# A minibinder interface with a Hyphomicrobium Hpt domain-containing protein

The starting design was a 67-residue minibinder that lay with its first and third helices against an Hpt domain-containing protein from Hyphomicrobium sp.

Target sequence: MERGSSDVEFSGENYGGATAYTPCVSTGVQPIDRKHLARYTQGDRALEIEVLGLFLEQLPKSVDALRLALSDQDWLRAAHTIKGSSRCVGAWRLARMGEQAERLGGITNRRARIEAVLRIEEAAEEARAFIVELTSSP

Starting design: SAAERVLKLIRKYAKTTGNGEYRELAESFEKALEEIENSDLSEEEKREKRKREAFQAFQMIYDIYNN

In silico complex, binder last:
């Protein structure tokens, strides 16, 4: 049923960073847009892997900073960092979650902030699992 | 290393695009790496700090490219 139409459900409301309206079955957008990353690394596979490794080392720190933020300023800074780093490596869903969290800055809505952190944690784990799989195989 | 590869990439962008922001980024990144090397940090702390600097420099490539 879900595969009855190869493009039936657009998961990323918009632009996973590849092309507009390039839908995948269900959520077929991969957690990392490797074509995007290859553009900036100019096809250097070793550099792609190192950059993704650096991303995985910094990402938990940024997520922790977001979760533990005690001021709107700290919240905005953490959300902005997550958005920027995710866009950089082509983690479009995570970048969208970071942007949504960034838009919450300046508004003290505890429930919305908790939900934003949970969505970011889910997207971050998805990205992490993909990168681990990608880099553990020749 | 990641830092060396990122620095090489920045220099390539500076050369191929002629955009001075890449040259400035390379110079700033080199200076940051020298400061880390000359610091009193342990080798493990230096390695961690170099990684952070390398990722930030790579993010700046993205920022310059898309400004």
């Amino acid at each position: 049923m879900e595969r009855g139409s190869s493009d039936v459900e657009f998961s990323g409301e918009n632009y996973g960073g590849a092309t507009a309206y390039t839908p995948c079955v269900s959520t077929g957008v991969q957690p990392i847009d490797r074509k995007h990353l290859a553009r900036y690394t100019q096809g250097d596979r070793a550099l792609e892997i190192e950059v993704l490794g650096l991303f995985l080392e910094q990402l938990p720190k940024s997520v922790d900073a977001l979760r533990l933020a005690l001021s709107d300023q700290d919240w905005l800074r953490a959300a902005h960092t997550i958005k920027g780093s995710s866009r950089c490596v082509g983690a479009w869903r995570l970048a969208r979650m970071g942007e949504q969290a960034e838009r919450l800055g300046g508004i003290t809505n505890r429930r919305a902030r908790i939900e934003a952190v949970l969505r970011i944690e889910e997207a971050a784990e998805e990205a992490r699992a993909f990168i681990v799989e990608l880099t553990s195989s020749p | 290393s990641a830092a060396e590869r990122v620095l090489k990439l920045i220099r390539k962008y500076a050369k191929t695009t002629g955009n001075g922001e890449y040259r400035e980024l390379a110079e700033s990144f080199e200076k940051a790496l020298e400061e880390i090397e000359n610091s009193d940090l342990s080798e493990e702390e230096k390695r961690e700090k170099r990684k952070r600097e390398a990722f930030q420099a790579f993010q700046m490539i993205y920022d310059i490219y898309n400004n």

On binder helix 3, F55, F58 and Y62 covered a largely nonpolar stretch of the target that included L37, Y40, V51, L54, C88 and V89. Binder K51 formed a salt bridge with target E57 at one end, and binder N66 hydrogen-bonded to target Y40 at the other. Helix 1 ran past target E50 and L47 to the loop residue Q42.

All structures, and all gains, losses and neutral effects described here, were computed rather than measured. Each mutant was made from, and compared with, the best design available at that point, termed the working design.

## Helix 1 and the middle of helix 3

When Y13L was introduced in helix 1, the prediction was no change in binding. The tyrosine had hydrogen-bonded to the backbone of target Y40 and rested against Q42, whereas leucine, which has no hydroxyl, only grazed Q42. That hydrogen bond therefore seemed dispensable, but with nothing gained, Y13 was kept.

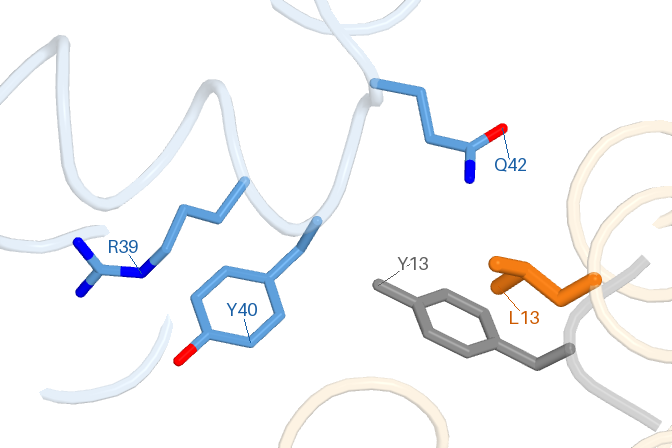
Binder replacement Y13L, with the old side chain in gray, the new one in orange and target R39, Y40 and Q42 in blue. Here and below, any dashes link polar atoms that lie close in one sampled model; some don't hold up in repeat predictions, and the text doesn't count them.

In the model, S1N appeared to leave the binder no better or worse at binding. The N-terminal serine had no stable partner, and asparagine only brushed target E50. An added contact between binder F55 and target V51 brought no evident benefit, and S1 stayed.

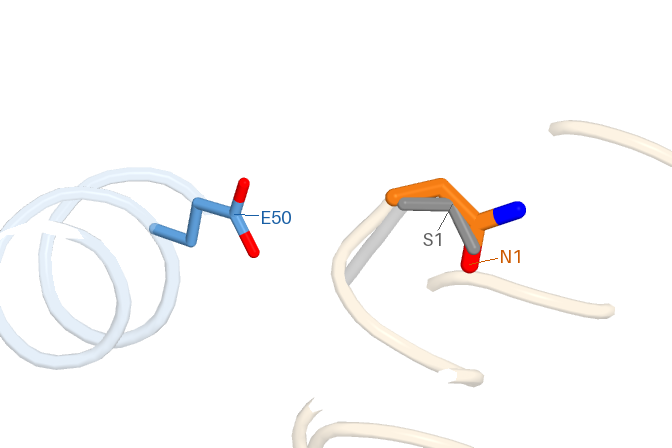
Binder replacement S1N beside target E50.

Next to the working design, the A54S mutant was predicted to bind about equally well. Alanine and serine at this helix 3 position each made only glancing contact with target L54, so the added hydroxyl probably had little to act on. The replacement was not carried forward.

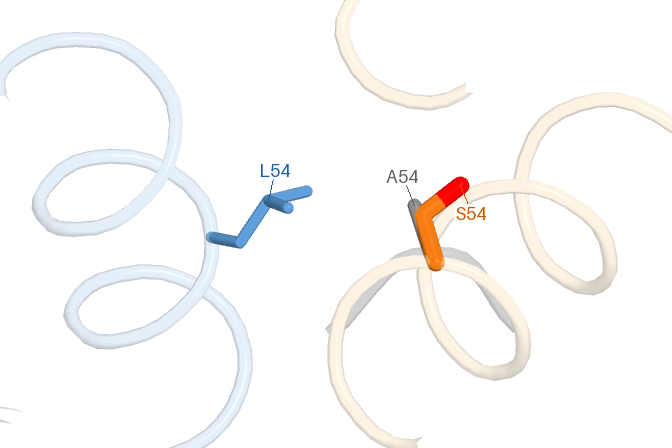
Binder replacement A54S beside target L54.

## The chain ends and the surface around target Y40

The computed effect of Y65H, near the end of helix 3, was target engagement comparable to that of the working design. Histidine lay against target Y40 as tyrosine had, suggesting that a smaller ring could serve here. Binder F55 also gained contact with target V51. Y65 was retained.

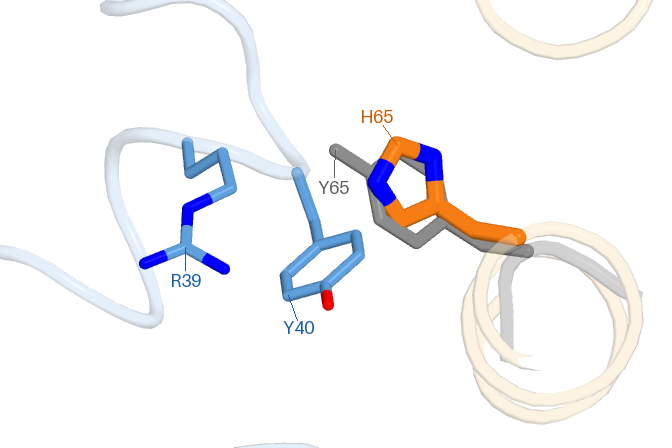
Binder replacement Y65H with target R39 and Y40.

The predicted consequence of Y62W was greatly weakened binding. This helix 3 tyrosine had fitted against target H36, Y40, R87 and C88. Tryptophan kept H36, Y40 and C88 and even formed a hydrogen bond to H36, but it lost R87. The bulkier indole may have been unable to sit as the phenol ring did, a cost the new bond did not offset. The mutant was discarded.

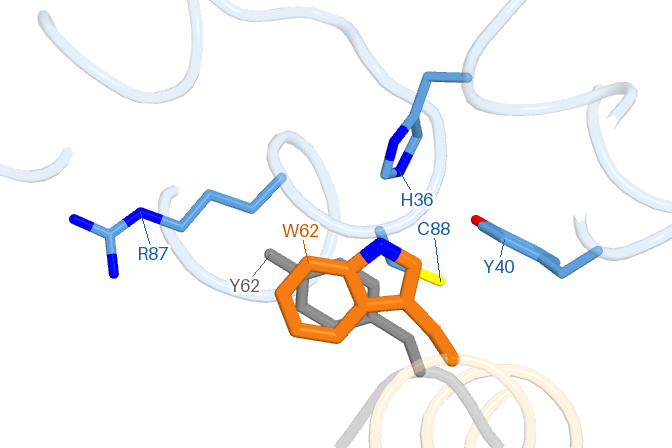
Binder replacement Y62W among target H36, Y40, R87 and C88.

Once S1H was made, the binder was expected to hold the target about as tightly as before. Like asparagine, histidine just reached target E50, where serine had made no lasting contact. The N-terminal residue appeared to contribute little, and serine remained.

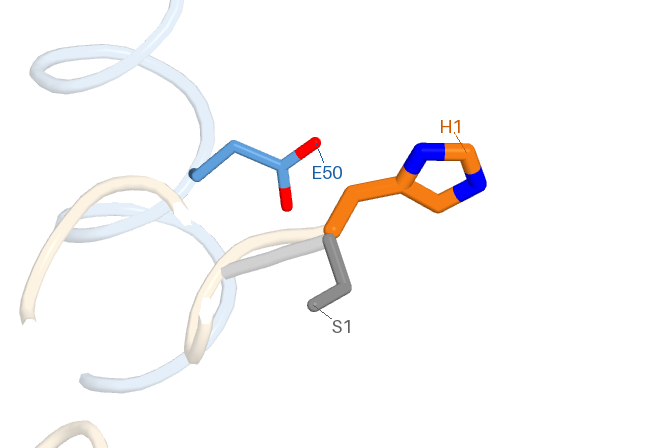
Binder replacement S1H beside target E50.

With L9V in helix 1, the computed verdict was essentially unchanged binding. Leucine had spanned target T41, Q42 and L47, while the shorter valine met only Q42. Binder Y13 also lost its hydrogen bond to the target Y40 backbone, and binder F55 picked up target V51. The lost contacts were either minor or compensated, and L9 was kept.

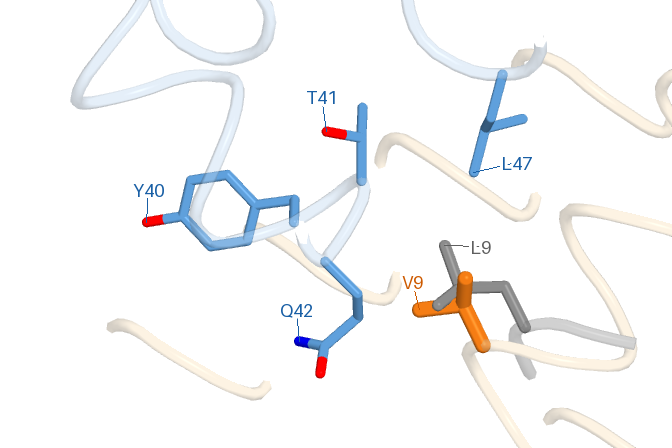
Binder replacement L9V with target Y40, T41, Q42 and L47.

As modelled, N66G left the binder worse at binding the target. Asparagine at the end of helix 3 had hydrogen-bonded to target Y40, and glycine made no persistent contact. Loss of that bond, perhaps together with glycine's tendency to fray helices, was a plausible cause. Binder R52 no longer lay near the like charge of target K61, but this did not rescue the mutant, which was set aside.

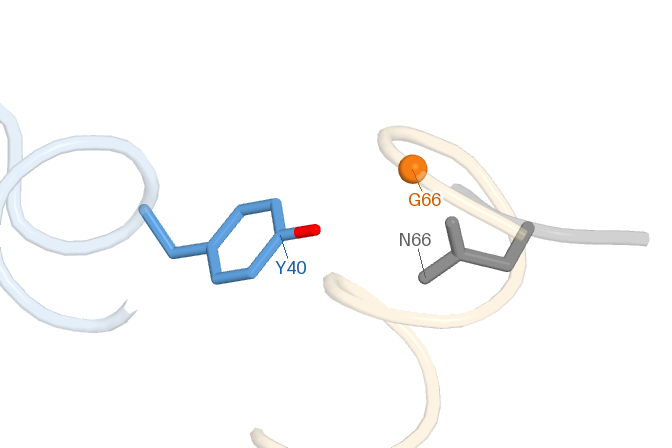
Binder replacement N66G beside target Y40.

## The target face from L47 to K61

Compared with the working design, the A54V mutant had about the same predicted affinity. Valine settled against target L54, which alanine had scarcely reached. Elsewhere, binder F55 gained target V51 and binder L9 lost target L47. Extra nonpolar contact at this position thus brought no net advantage, and A54 stayed.

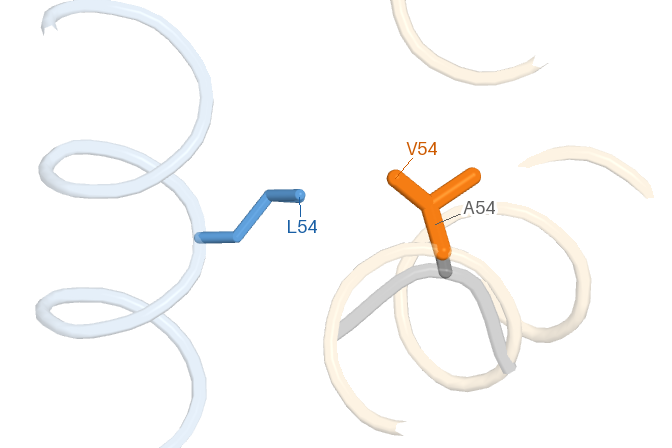
Binder replacement A54V beside target L54.

The effect of R5V in helix 1 was a reduction in modelled target engagement. Both arginine and valine leaned on target L47, and binder E48 gained a salt bridge with target K61, so the contacts did not explain the decline. A short, β-branched side chain may have suited the helix less well than arginine. R5 was retained.

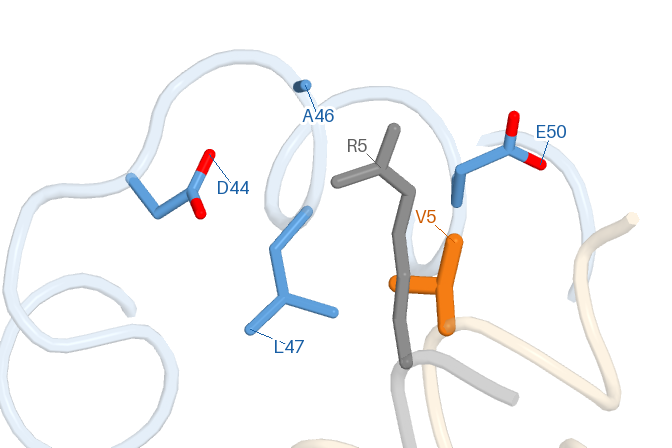
Binder replacement R5V with target D44, A46, L47 and E50.

F58A resulted in much weaker predicted binding. From the middle of helix 3, the phenylalanine had nestled among target L37, Y40, T41, V51 and C88, whereas alanine only skimmed Y40 and C88. Binder I61 came into contact with target Y40, and binder N66 lost its hydrogen bond to that residue. Removing the ring probably left a hydrophobic pocket unfilled, and the mutant was dropped.

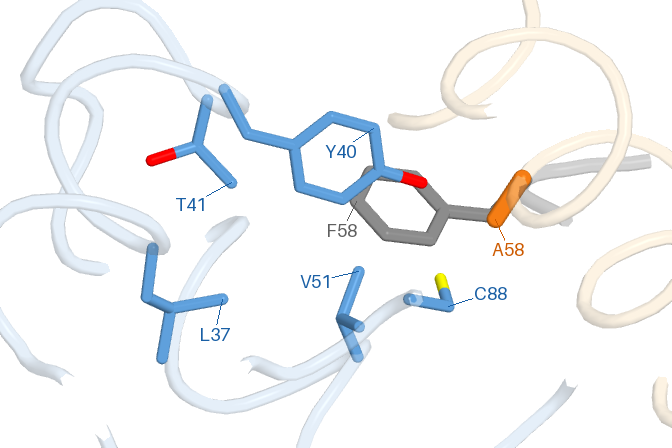
Binder replacement F58A among target L37, Y40, T41, V51 and C88.

After E48I in helix 3, the computed grip on the target was about as tight as that of the working design. Glutamate had sat near the like charge of target E57. Isoleucine removed this pairing and lightly touched target K61. Any repulsion was presumably weak, as is common for charges exposed to water, and E48 was kept.

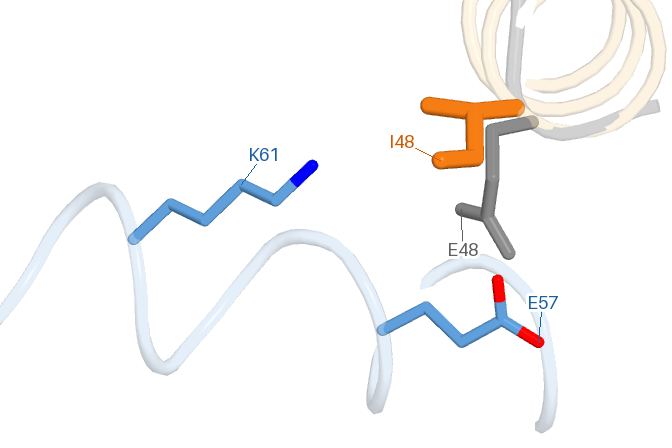
Binder replacement E48I with target E57 and K61.

When F58Q was introduced, the prediction was a severe impairment of binding. Phenylalanine had engaged target L37, Y40, T41, V51 and C88, but the mutant could not be placed reliably on the target, so its contacts were unknown. Together with the alanine result, this suggested that the site needed a large nonpolar group, which a polar amide could not supply. Binder F58 remained.

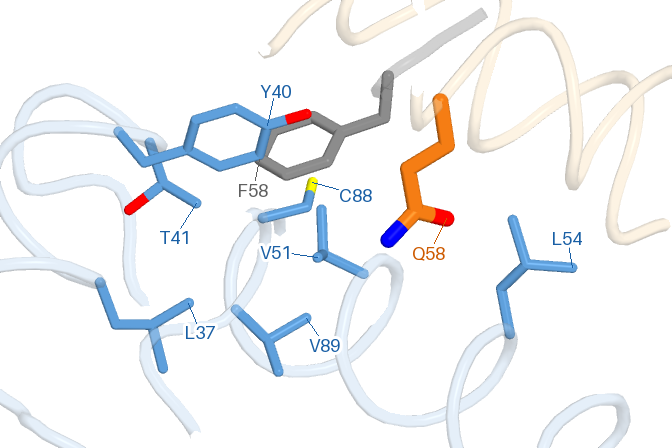
Binder replacement F58Q with target L37, Y40, T41, V51, L54, C88 and V89.

In the model, F55I appeared to make the binder far worse at binding. The phenylalanine, one helical turn from binder F58, had bridged target L54, F55, S85 and V89, and isoleucine held only L54. Hydrophobicity alone seemed insufficient without the reach and flat face of the ring. A new salt bridge from binder E48 to target K61 did not make up the loss, and the replacement was rejected.

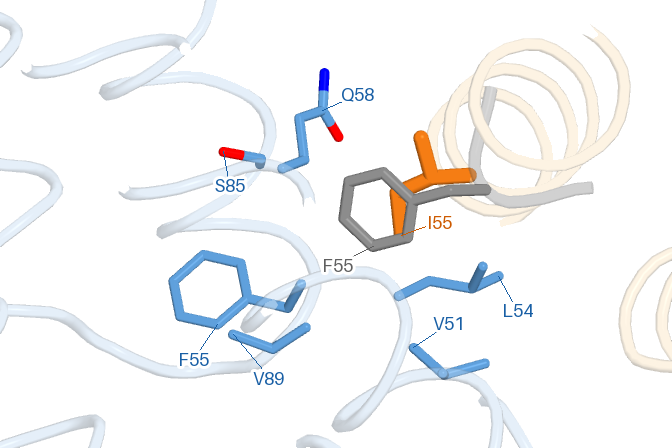
Binder replacement F55I among target V51, L54, F55, Q58, S85 and V89.

## Positions facing target L47, E57 and H36

Relative to the working design, the V6L mutant was predicted to bind better. Valine in helix 1 had hardly reached target L47, while the longer leucine lay against it. Binder E48 also formed a salt bridge with target K61, and binder F55 gained target C88. Fuller nonpolar contact, possibly aided by leucine's preference for helices, may have accounted for the gain. This mutant became the working design.

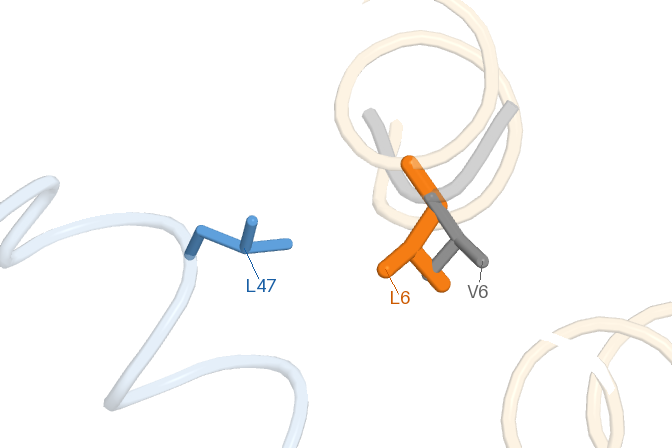
Binder replacement V6L beside target L47.

The computed effect of K51R, made with L6 in place, was improved target engagement. Arginine in helix 3 kept the lysine's contacts with target L54 and E57, including the salt bridge to E57, so its partners alone did not explain the gain. Its broad guanidinium group may have paired better with the carboxylate, and binder E48 was no longer close to the like charge of target E57. K51R was carried forward alongside V6L.

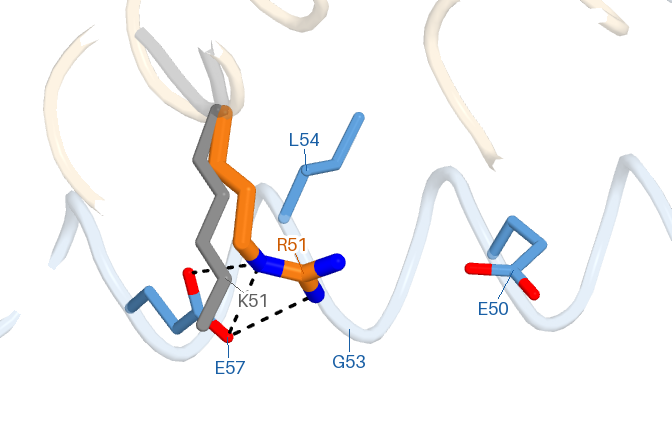
Binder replacement K51R with target E50, G53, L54 and E57.

The predicted consequence of L6V, which restored the original valine while keeping R51, was preserved binding. Contact with target L47 became marginal again and binder F55 lost target C88, but binder F58 gained target T41 and binder Q59 gained target S85. These shifts may have balanced out, and leucine's earlier advantage was not evident in the presence of R51. As the reversion offered no gain, L6 stayed.

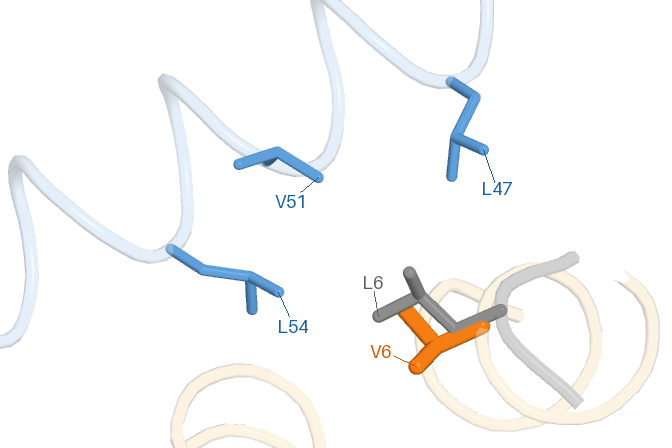
Binder replacement L6V with target L47, V51 and L54.

Once Y62K was made, the binder was expected to hold the target more loosely than the working design did. Lysine still lay along target H36, Y40 and C88 but, like tryptophan, lost R87. Binder F58 gained target T41, while binder F55 lost target Q58. A flexible, positive side chain was probably a poor substitute for a ring beside arginine, although the predicted penalty was smaller than with tryptophan. Y62 was retained.

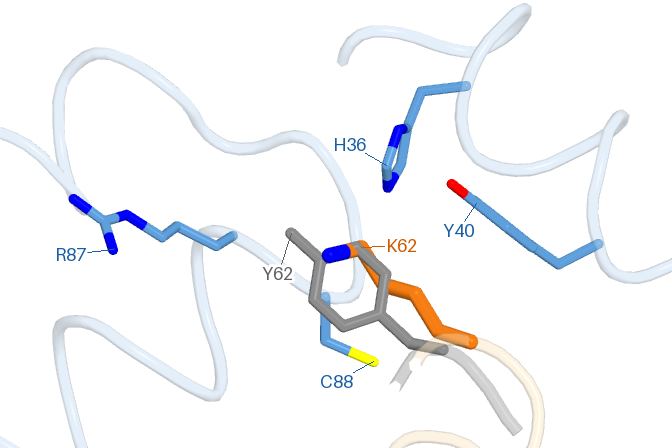
Binder replacement Y62K among target H36, Y40, R87 and C88.

## The interface as a whole

The best design overall carried V6L and K51R. It was predicted to bind better than the starting design, and its interface was modelled with confidence.

Final design: SAAERLLKLIRKYAKTTGNGEYRELAESFEKALEEIENSDLSEEEKREKRRREAFQAFQMIYDIYNN

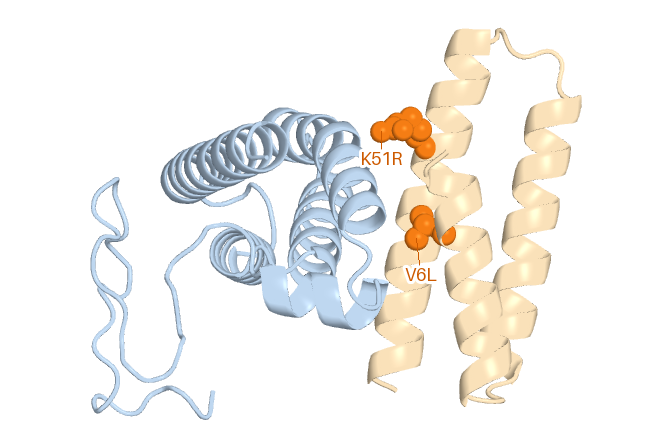
The whole final complex, with the target in pale blue, the binder in pale orange and the side chains changed by V6L and K51R as orange spheres.

The predictions chiefly favored a row of aromatic side chains on binder helix 3: phenylalanine at 55 against target L54, F55, S85 and V89, phenylalanine at 58 among target L37, Y40, V51 and C88, and tyrosine at 62 against target H36, Y40, R87 and C88. Shape appeared to matter as well as hydrophobicity, since neither isoleucine at 55 nor tryptophan at 62 could stand in.

Around this row, the predictions favored arginine over lysine at binder position 51 opposite target E57, asparagine at 66 for a hydrogen bond to target Y40, and arginine at 5 beside target L47. Leucine at 6 added nonpolar contact with target L47, though its benefit was seen only before K51R. Binder positions 1, 9, 13, 48, 54 and 65 tolerated the replacements tried without gaining from them. On these predictions, the changes to avoid were valine at 5, glycine at 66, lysine at 62 and, above all, a shorter aliphatic side chain at 55, a small or polar one at 58, or a bulkier ring at 62.